# Refining a minibinder against an Intrasporangium DUF6188 protein

The binder covered a surface built largely of β-strands on its target, a DUF6188 family protein from Intrasporangium. Exposed hydrophobic side chains lay there among polar ones, bordered by a charged C-terminal tail.

Target sequence: MIPSLSDKVLEIAKLDFALMLWTEDNWQITLAGDAVIRRPDHVAERVDTTAQEDQPPESVRALIGRKITGLSVSDRGDLTLSLDDIVIECPVGVDYESWQLNGPRGEIIVCGPGGRLTEWGPRRD

Starting binder, 63 residues: MKRKRYLYFEAKRKSDGEPYSIAIEMDNETGEIDYIRAFKDEDKQEVVEKNKEELKEILKQFF

Computed backbone of the complex, before any changes:
Amino acid sequence: MIPSLSDKVLEIAKLDFALMLWTEDNWQITLAGDAVIRRPDHVAERVDTTAQEDQPPESVRALIGRKITGLSVSDRGDLTLSLDDIVIECPVGVDYESWQLNGPRGEIIVCGPGGRLTEWGPRRD
Amino acid sequence: MKRKRYLYFEAKRKSDGEPYSIAIEMDNETGEIDYIRAFKDEDKQEVVEKNKEELKEILKQFF
């Protein structure tokens, strides 16, 4: 089951061979596929998830402090993350995992190649 | 607040070559591993979970 994550605030955003996002309460969202950031009055910006950058681009830095207003996954496995009027899309890929969600209690959801979802529950003990 | 970094990948157990999915939780600042789990099936037919004190033992099974 996909968690909604609504009302959680992004505290950290990094570009480290994936677009990596953390909420204040330790959810991690990792987008390793062809992620796109869409903002009002901006041209859609493709994130280079093959890069590692100590100082990420402005489009990534702009995500910090934003509240999640929606998280959805299509039948094919495409992820859409909404931060008010900013939308981040990560389509499913075929070569490696496209995205994953990790929760503070050890929750795991991974979108593997071709959109296959693997889900593990919280840690025991 | 302590921030965690999560890793997820496949590895084979050395003793029998059986594939497992490995989940690792680590401190985002220091890289110290806090928790490791090994899963042997998407249907969760067998789950191996180890606490922090047993991290070295599970790592030896795969690395």
């Amino acid at each position: 089951m996909i968690p909604s994550l609504s009302d959680k605030v992004l505290e950290i955003a990094k570009l480290d061979f994936a677009l990596m996002l953390w909420t204040e309460d330790n959810w991690q969202i990792t987008l390793a596929g062809d992620a796109v950031i869409r903002r009002p009055d901006h041209v859609a910006e493709r994130v280079d998830t093959t890069a590692q950058e100590d100082q990420p681009p402005e489009s990534v830095r702009a995500l910090i402090g934003r509240k999640i207003t929606g998280l959805s996954v299509s039948d094919r496995g495409d992820l859409t993350l909404s931060l008010d009027d900013i939308v981040i899309e990560c389509p499913v890929g075929v070569d490696y995992e496209s995205w994953q969600l990790n929760g503070p209690r050890g929750e795991i959801i991974v979108c593997g190649p071709g959109g296959r979802l693997t889900e593990w529950g919280p840690r025991r003990d | 607040m302590k921030r965690k970094r999560y890793l997820y990948f496949e590895a084979k157990r050395k003793s029998d070559g059986e594939p497992y999915s490995i989940a690792i939780e680590m401190d985002n600042e220091t890289g110290e591993i806090d928790y490791i789990r090994a899963f042997k099936d998407e249907d969760k037919q067998e789950v191996v979970e180890k606490n922090k004190e047993e991290l070295k033992e599970i790592l030896k099974q795969f690395f």

Every structure and every effect on binding described here was computed, not measured.

## 1. Y6G+Y8P

Y6G+Y8P, in the binder's first strand, weakened the modelled interaction. Tyr6 had rested against the target's Gln28 and Asn102, and Tyr8 against Ile108, Val110 and Trp120. The mutant could not be placed reliably. Glycine and proline both suit β-strands poorly, so the backbone may have suffered along with the packing.

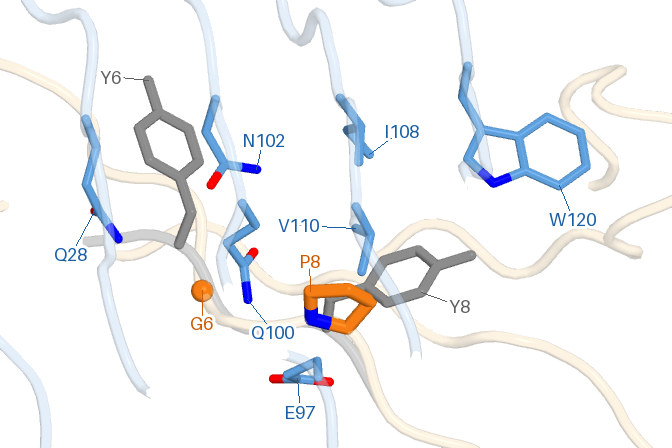
Y6G+Y8P overlaid on the earlier pose near target Gln28, Asn102 and Trp120, with old side chains gray, new ones orange and target residues blue. Throughout, dashed lines are the polar contacts of just the one model drawn; the description keeps to bonds found in a majority of the models.

## 2. N28Y

The loop mutation N28Y strengthened predicted binding and gave a new working design. Asn28 had only grazed the target's Lys14, whereas tyrosine lay against Lys14, Met20 and Trp22 and hydrogen-bonded to Asp16. A ring with a polar tip appeared to suit this hydrophobic patch and its acidic edge.

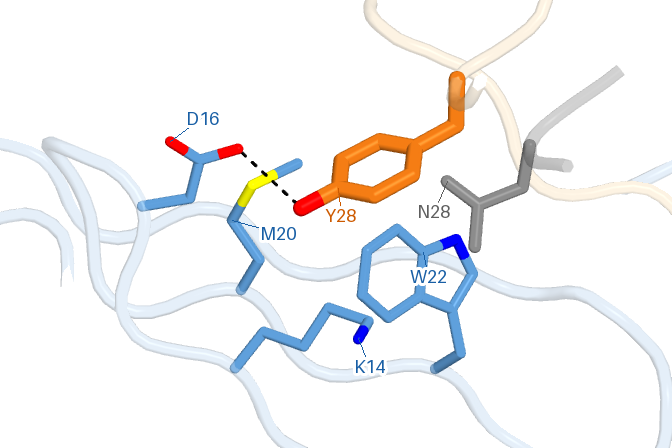
N28Y beside target Lys14, Asp16, Met20 and Trp22.

## 3. Y6R+Y8V

With Y6R+Y8V, the modelled interaction got weaker. Arg6 hydrogen-bonded to the target's backbone but brought positive charge near its Arg123. Val8 still touched target Ile108 and Val110 but no longer reached Thr118 or Trp120. Either change could have been responsible.

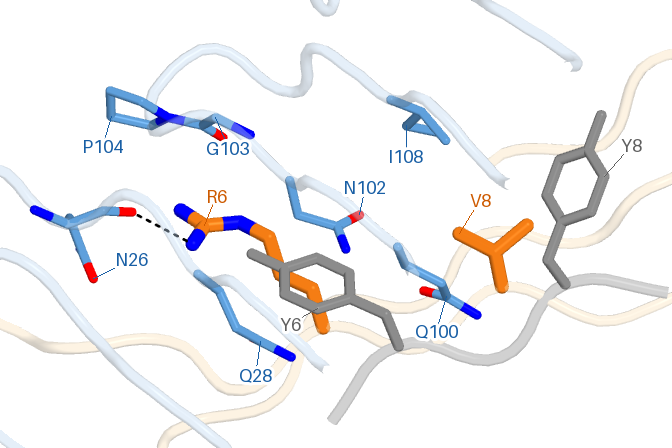
Y6R+Y8V near target Asn26, Gln28, Asn102 and Ile108.

## 4. R3H

Predicted binding fell with R3H, in the first strand. Histidine kept the packing against target Ile12 and Trp22, but arginine's salt bridge to Glu11 became a hydrogen bond. A shorter, mostly neutral side chain probably complemented that acid less well.

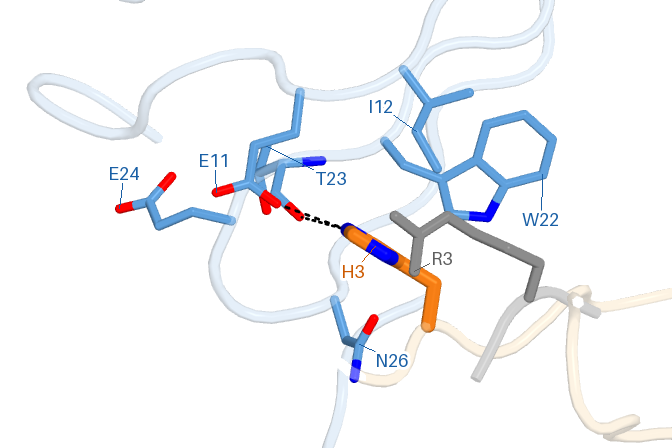
R3H with target Glu11, Ile12 and Trp22.

## 5. F39L+E49G

F39L+E49G made the modelled interaction stronger, and both mutations were kept. In the third strand, Leu39 retained phenylalanine's contact with target Trp120 but gave up Ile108, while binder Ser21 also came against Trp120. Position 49, in the fourth strand, had no lasting target contact before or after. These contacts did not clearly explain the gain.

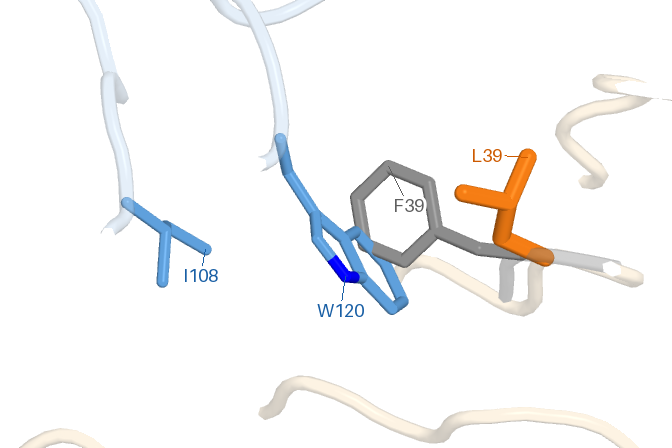
F39L beside target Ile108 and Trp120.

## 6. R37Y

The third-strand mutant R37Y was predicted to bind more weakly. Arg37 had hydrogen-bonded to the target backbone at Gly106, Gly121 and Pro122. Tyrosine instead met Ile108 and Arg123, and the binder shifted. One hydroxyl presumably could not replace arginine's several hydrogen-bond donors.

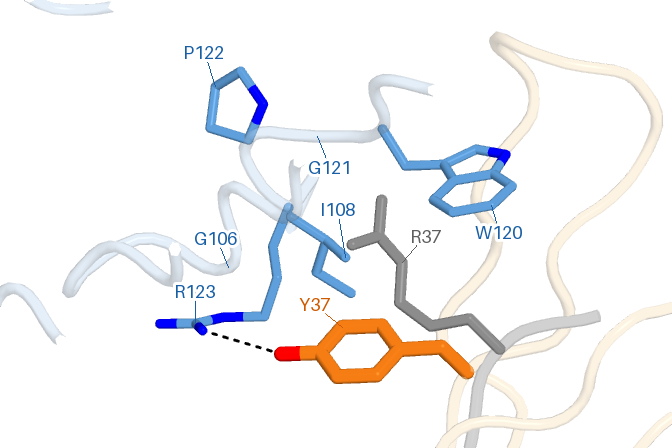
R37Y among target Gly106, Ile108, Gly121 and Arg123.

## 7. Y6D+Y28E

Y6D+Y28E weakened the computed interaction. Asp6 no longer packed against target Gln28, although it made a backbone hydrogen bond there. Glu28 gained a salt bridge to target Lys14 but lost Met20 and Asp16. The new polar contacts apparently did not repay the removal of two rings.

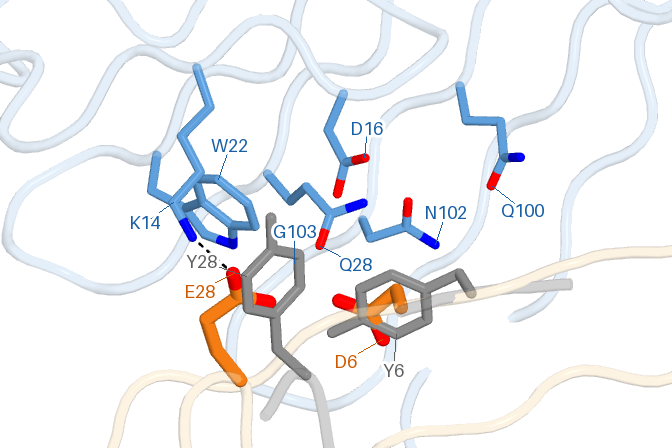
Y6D+Y28E with target Lys14, Trp22, Gln28 and Asn102.

## 8. K4Y+Y35R

The modelled interaction grew stronger with K4Y+Y35R, which became the working design. In the first strand, Tyr4 removed a positive charge near target Arg123 and made a backbone hydrogen bond to Gln28. In the third, Arg35 kept tyrosine's contact with Arg123, despite their like charges, and added a salt bridge to target Asp125. Either mutation may have improved the fit to the charged tail.

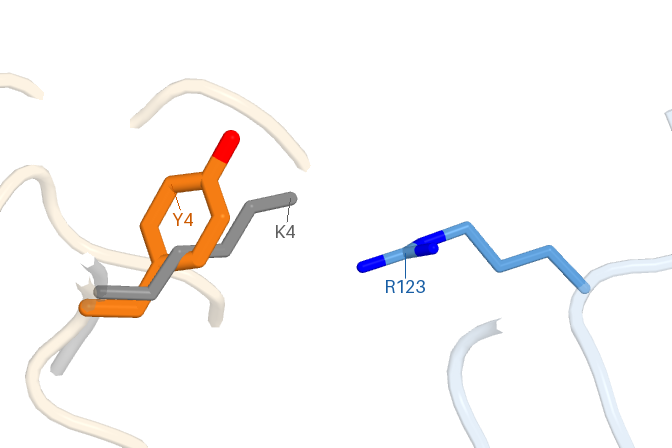
K4Y near target Arg123.

## 9. S21F

S21F, in the second strand, left predicted binding about the same and was not kept. Serine's contact with target Trp120 gave way to phenylalanine's with Thr118. Binder Tyr8 left both of those residues for target Gln100 and Asn102, suggesting a roughly even trade.

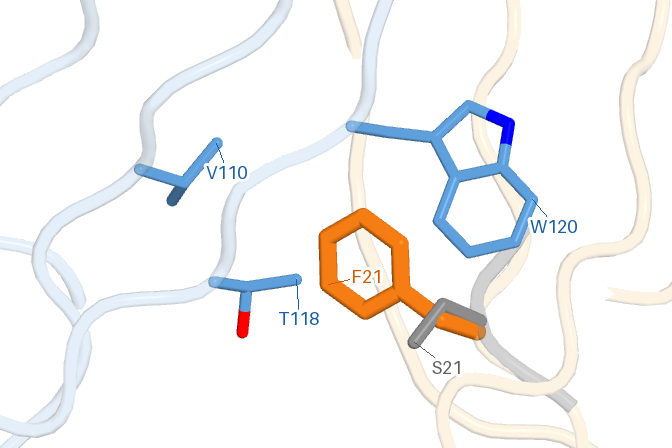
S21F beside target Val110, Thr118 and Trp120.

## 10. R3E

Reversing a charge with R3E made the modelled interaction weaker. Both side chains lay against target Ile12 and Trp22, though binder Arg5 lost its hydrogen bond to the backbone of target Asp16. Arg3 had no steady salt bridge at this stage, but glutamate may have been unwelcome near the target's Glu11.

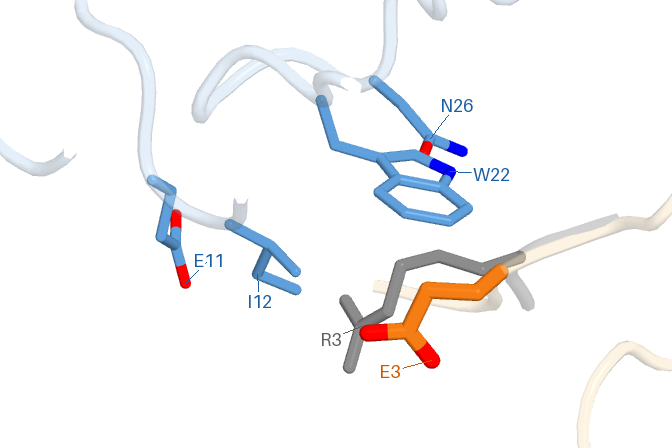
R3E with target Glu11, Ile12 and Trp22.

## 11. A23F+Y28M

A23F+Y28M lowered predicted affinity. In the second strand, Phe23 reached target Ile108, Val110 and Trp120, where alanine had made little contact, but binder Tyr8 lost Thr118 and Trp120. Met28 kept target Met20 and Trp22 while giving up Lys14 and Asp16. Competition with Tyr8 or the loss of Tyr28 could explain the decline.

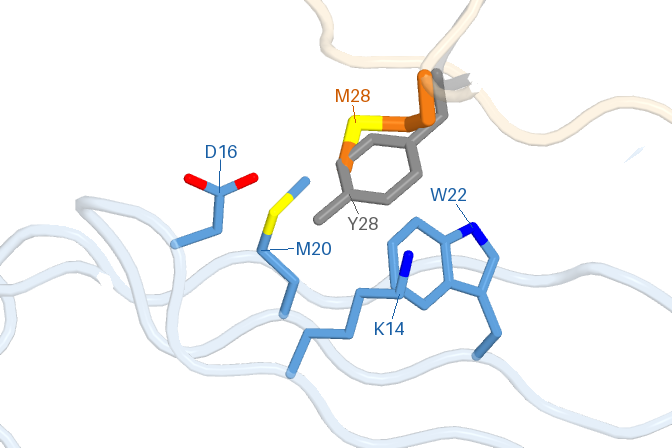
Y28M beside target Lys14, Asp16, Met20 and Trp22.

## 12. Y6F+R35K

The conservative pair Y6F+R35K weakened the modelled interaction. Phe6 packed against target Gln28 and Asn102 as tyrosine had. Lys35 stayed on target Arg123 but lost the salt bridge to Asp125, a plausible cause, although neither mutation was tested alone.

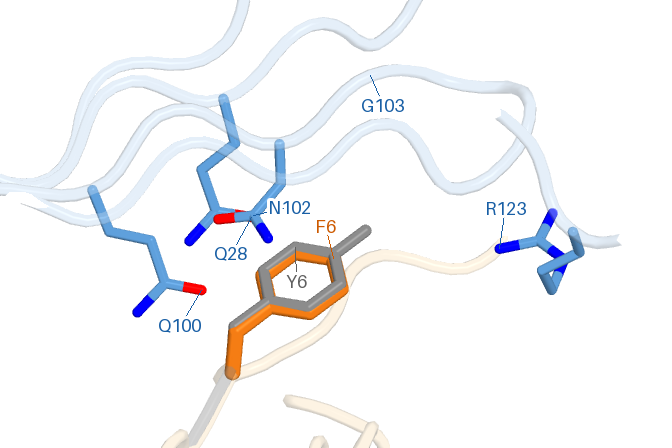
Y6F near target Gln28, Asn102 and Arg123.

## 13. R37D

With R37D, the modelled interaction became far weaker. Aspartate touched target Trp120 but lost the hydrogen bonds to the Gly106 and Gly121 backbone. The binder shifted, and its Arg35 parted from target Asp125. A carboxylate cannot donate hydrogen bonds to backbone carbonyls, so an anchor was probably lost.

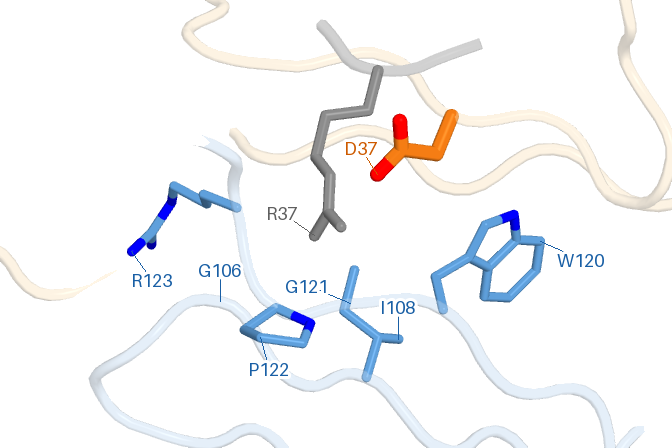
R37D among target Gly106, Trp120 and Gly121.

## 14. K2F

K2F, in the N-terminal loop, reduced predicted binding. The backbone hydrogen bond to target Asn26 survived, while binder Arg5 lost its bond to the Asp16 backbone. Contacts at position 2 itself offered no explanation.

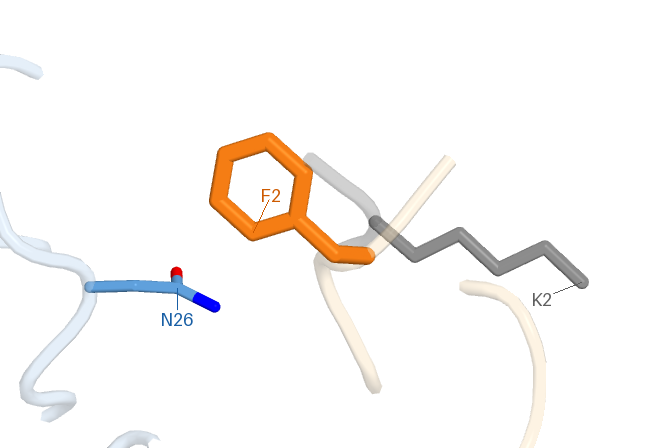
K2F beside target Asn26.

## 15. E25Q

The computed interaction weakened with E25Q, in the second strand. Glu25 had formed a salt bridge with target Arg123, whereas glutamine found no lasting partner. Because the two are similar in size, the charge probably mattered, though binder Lys50 also lost its salt bridge to target Asp125.

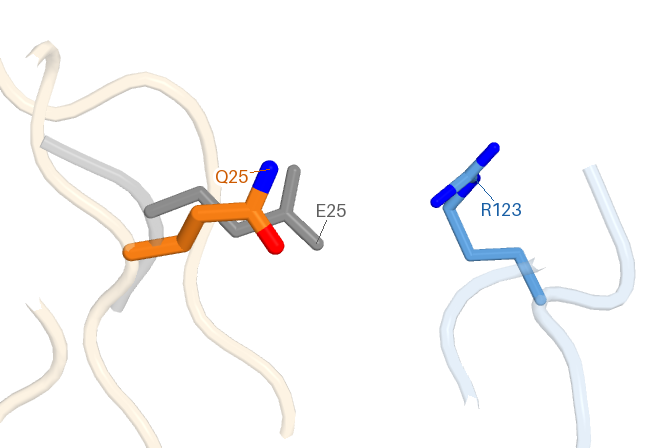
E25Q near target Arg123.

## 16. E42S

The loop mutation E42S strengthened the modelled interaction and entered the working design. Neither residue touched the target consistently, so the effect was presumably indirect. Binder Tyr6 gained contacts with target Gln100, Ile108 and Arg123, while Tyr8 lost Thr118 and its hydrogen bond to Trp120.

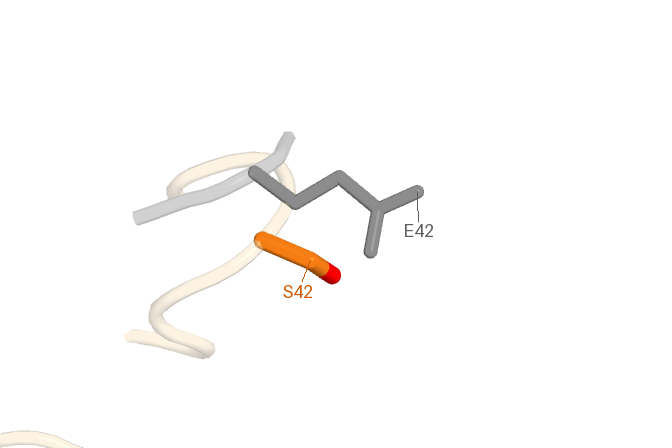
E42S with the old binder overlaid on the new pose and no target residue close enough to draw.

## 17. Y6F+E46A

Predicted binding dropped sharply with Y6F+E46A. Phe6 kept target Gln28 and Asn102 but lost Ile108, the backbone bond to Gln100 and the hydrogen bond to Arg123. In the fourth strand, Glu46 had only brushed target Trp120, and alanine made no steady contact. The missing hydroxyl was the likelier cause, though it was not isolated.

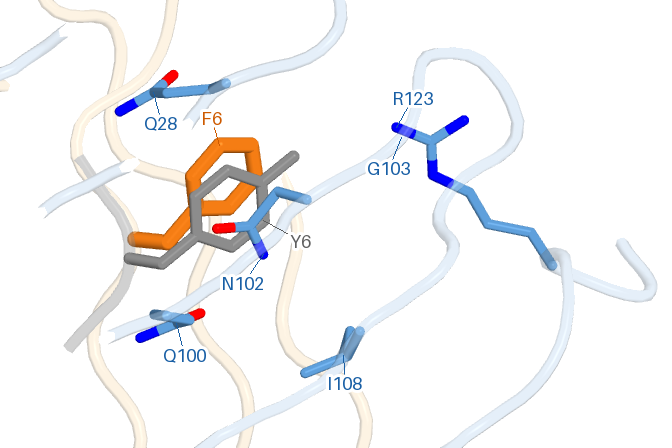
Y6F with target Gln28, Gln100, Ile108 and Arg123.

## 18. K50T

K50T left the modelled interaction essentially unchanged and was not adopted. This loop lysine had formed a salt bridge with target Asp125, which threonine scarcely reached. The bridge seemed dispensable, perhaps because binder Arg35 paired with the same acid.

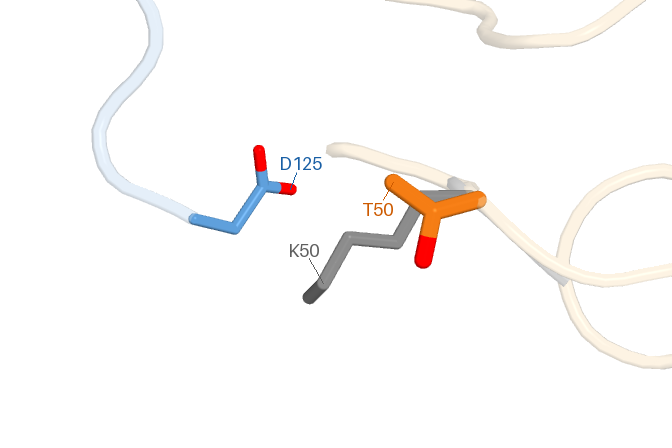
K50T beside target Asp125.

## 19. R37K+L39Y

R37K+L39Y made the modelled interaction much weaker. Lys37 still bonded to the backbone of target Gly106 but lost the hydrogen bonds to Gly121 and Trp120. Tyr39 lay against Trp120 as leucine had. The earlier mutants at position 37 pointed to the loss of arginine, without ruling out a cost from Tyr39.

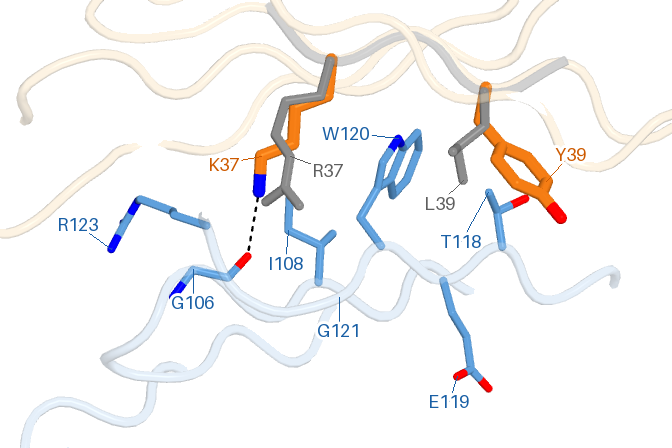
R37K+L39Y among target Gly106, Ile108, Trp120 and Gly121.

## The final design

Mutant 16 was the best design, carrying K4Y+N28Y+Y35R+F39L+E42S+E49G. Its interface was modelled with confidence, and its predicted binding was far stronger than the starting binder's.

Final sequence: MKRYRYLYFEAKRKSDGEPYSIAIEMDYETGEIDRIRALKDSDKQEVVGKNKEELKEILKQFF

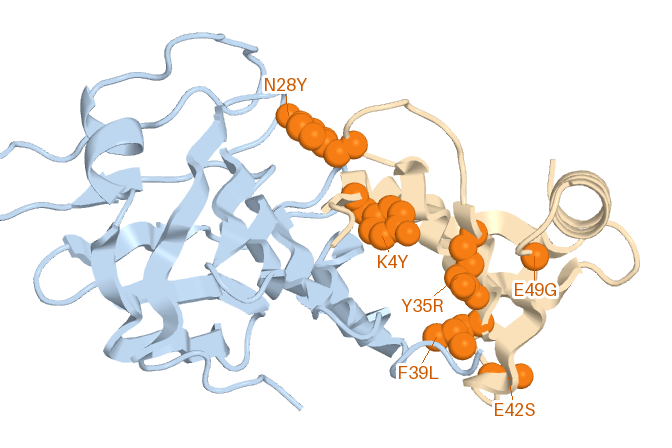
The final complex, with the target pale blue, the binder pale orange and the mutated side chains as orange spheres.

## What this target wants from a binder

The predictions favored arginine at binder position 37, donating hydrogen bonds to the target backbone at Gly106 and Gly121. They also favored three binder tyrosines: Tyr6 against target Gln28 and Asn102, Tyr8 near Val110 and Trp120, and Tyr28 on Met20 and Trp22 within reach of Asp16.

Around these, the preferred charges were binder Arg3 near target Glu11, Glu25 opposite Arg123 and, less certainly, Arg35 opposite Asp125. Lys2 and Ser42 were favored for unclear reasons, while Tyr4, Leu39 and Gly49 were supported only as members of pairs.

The models argued against replacing Arg37, stripping rings or hydroxyls from the interface tyrosines, putting glycine and proline into the first strand, and neutralizing positions 3 or 25. Mutants with added aromatic bulk near the target's Trp120 brought no predicted gain.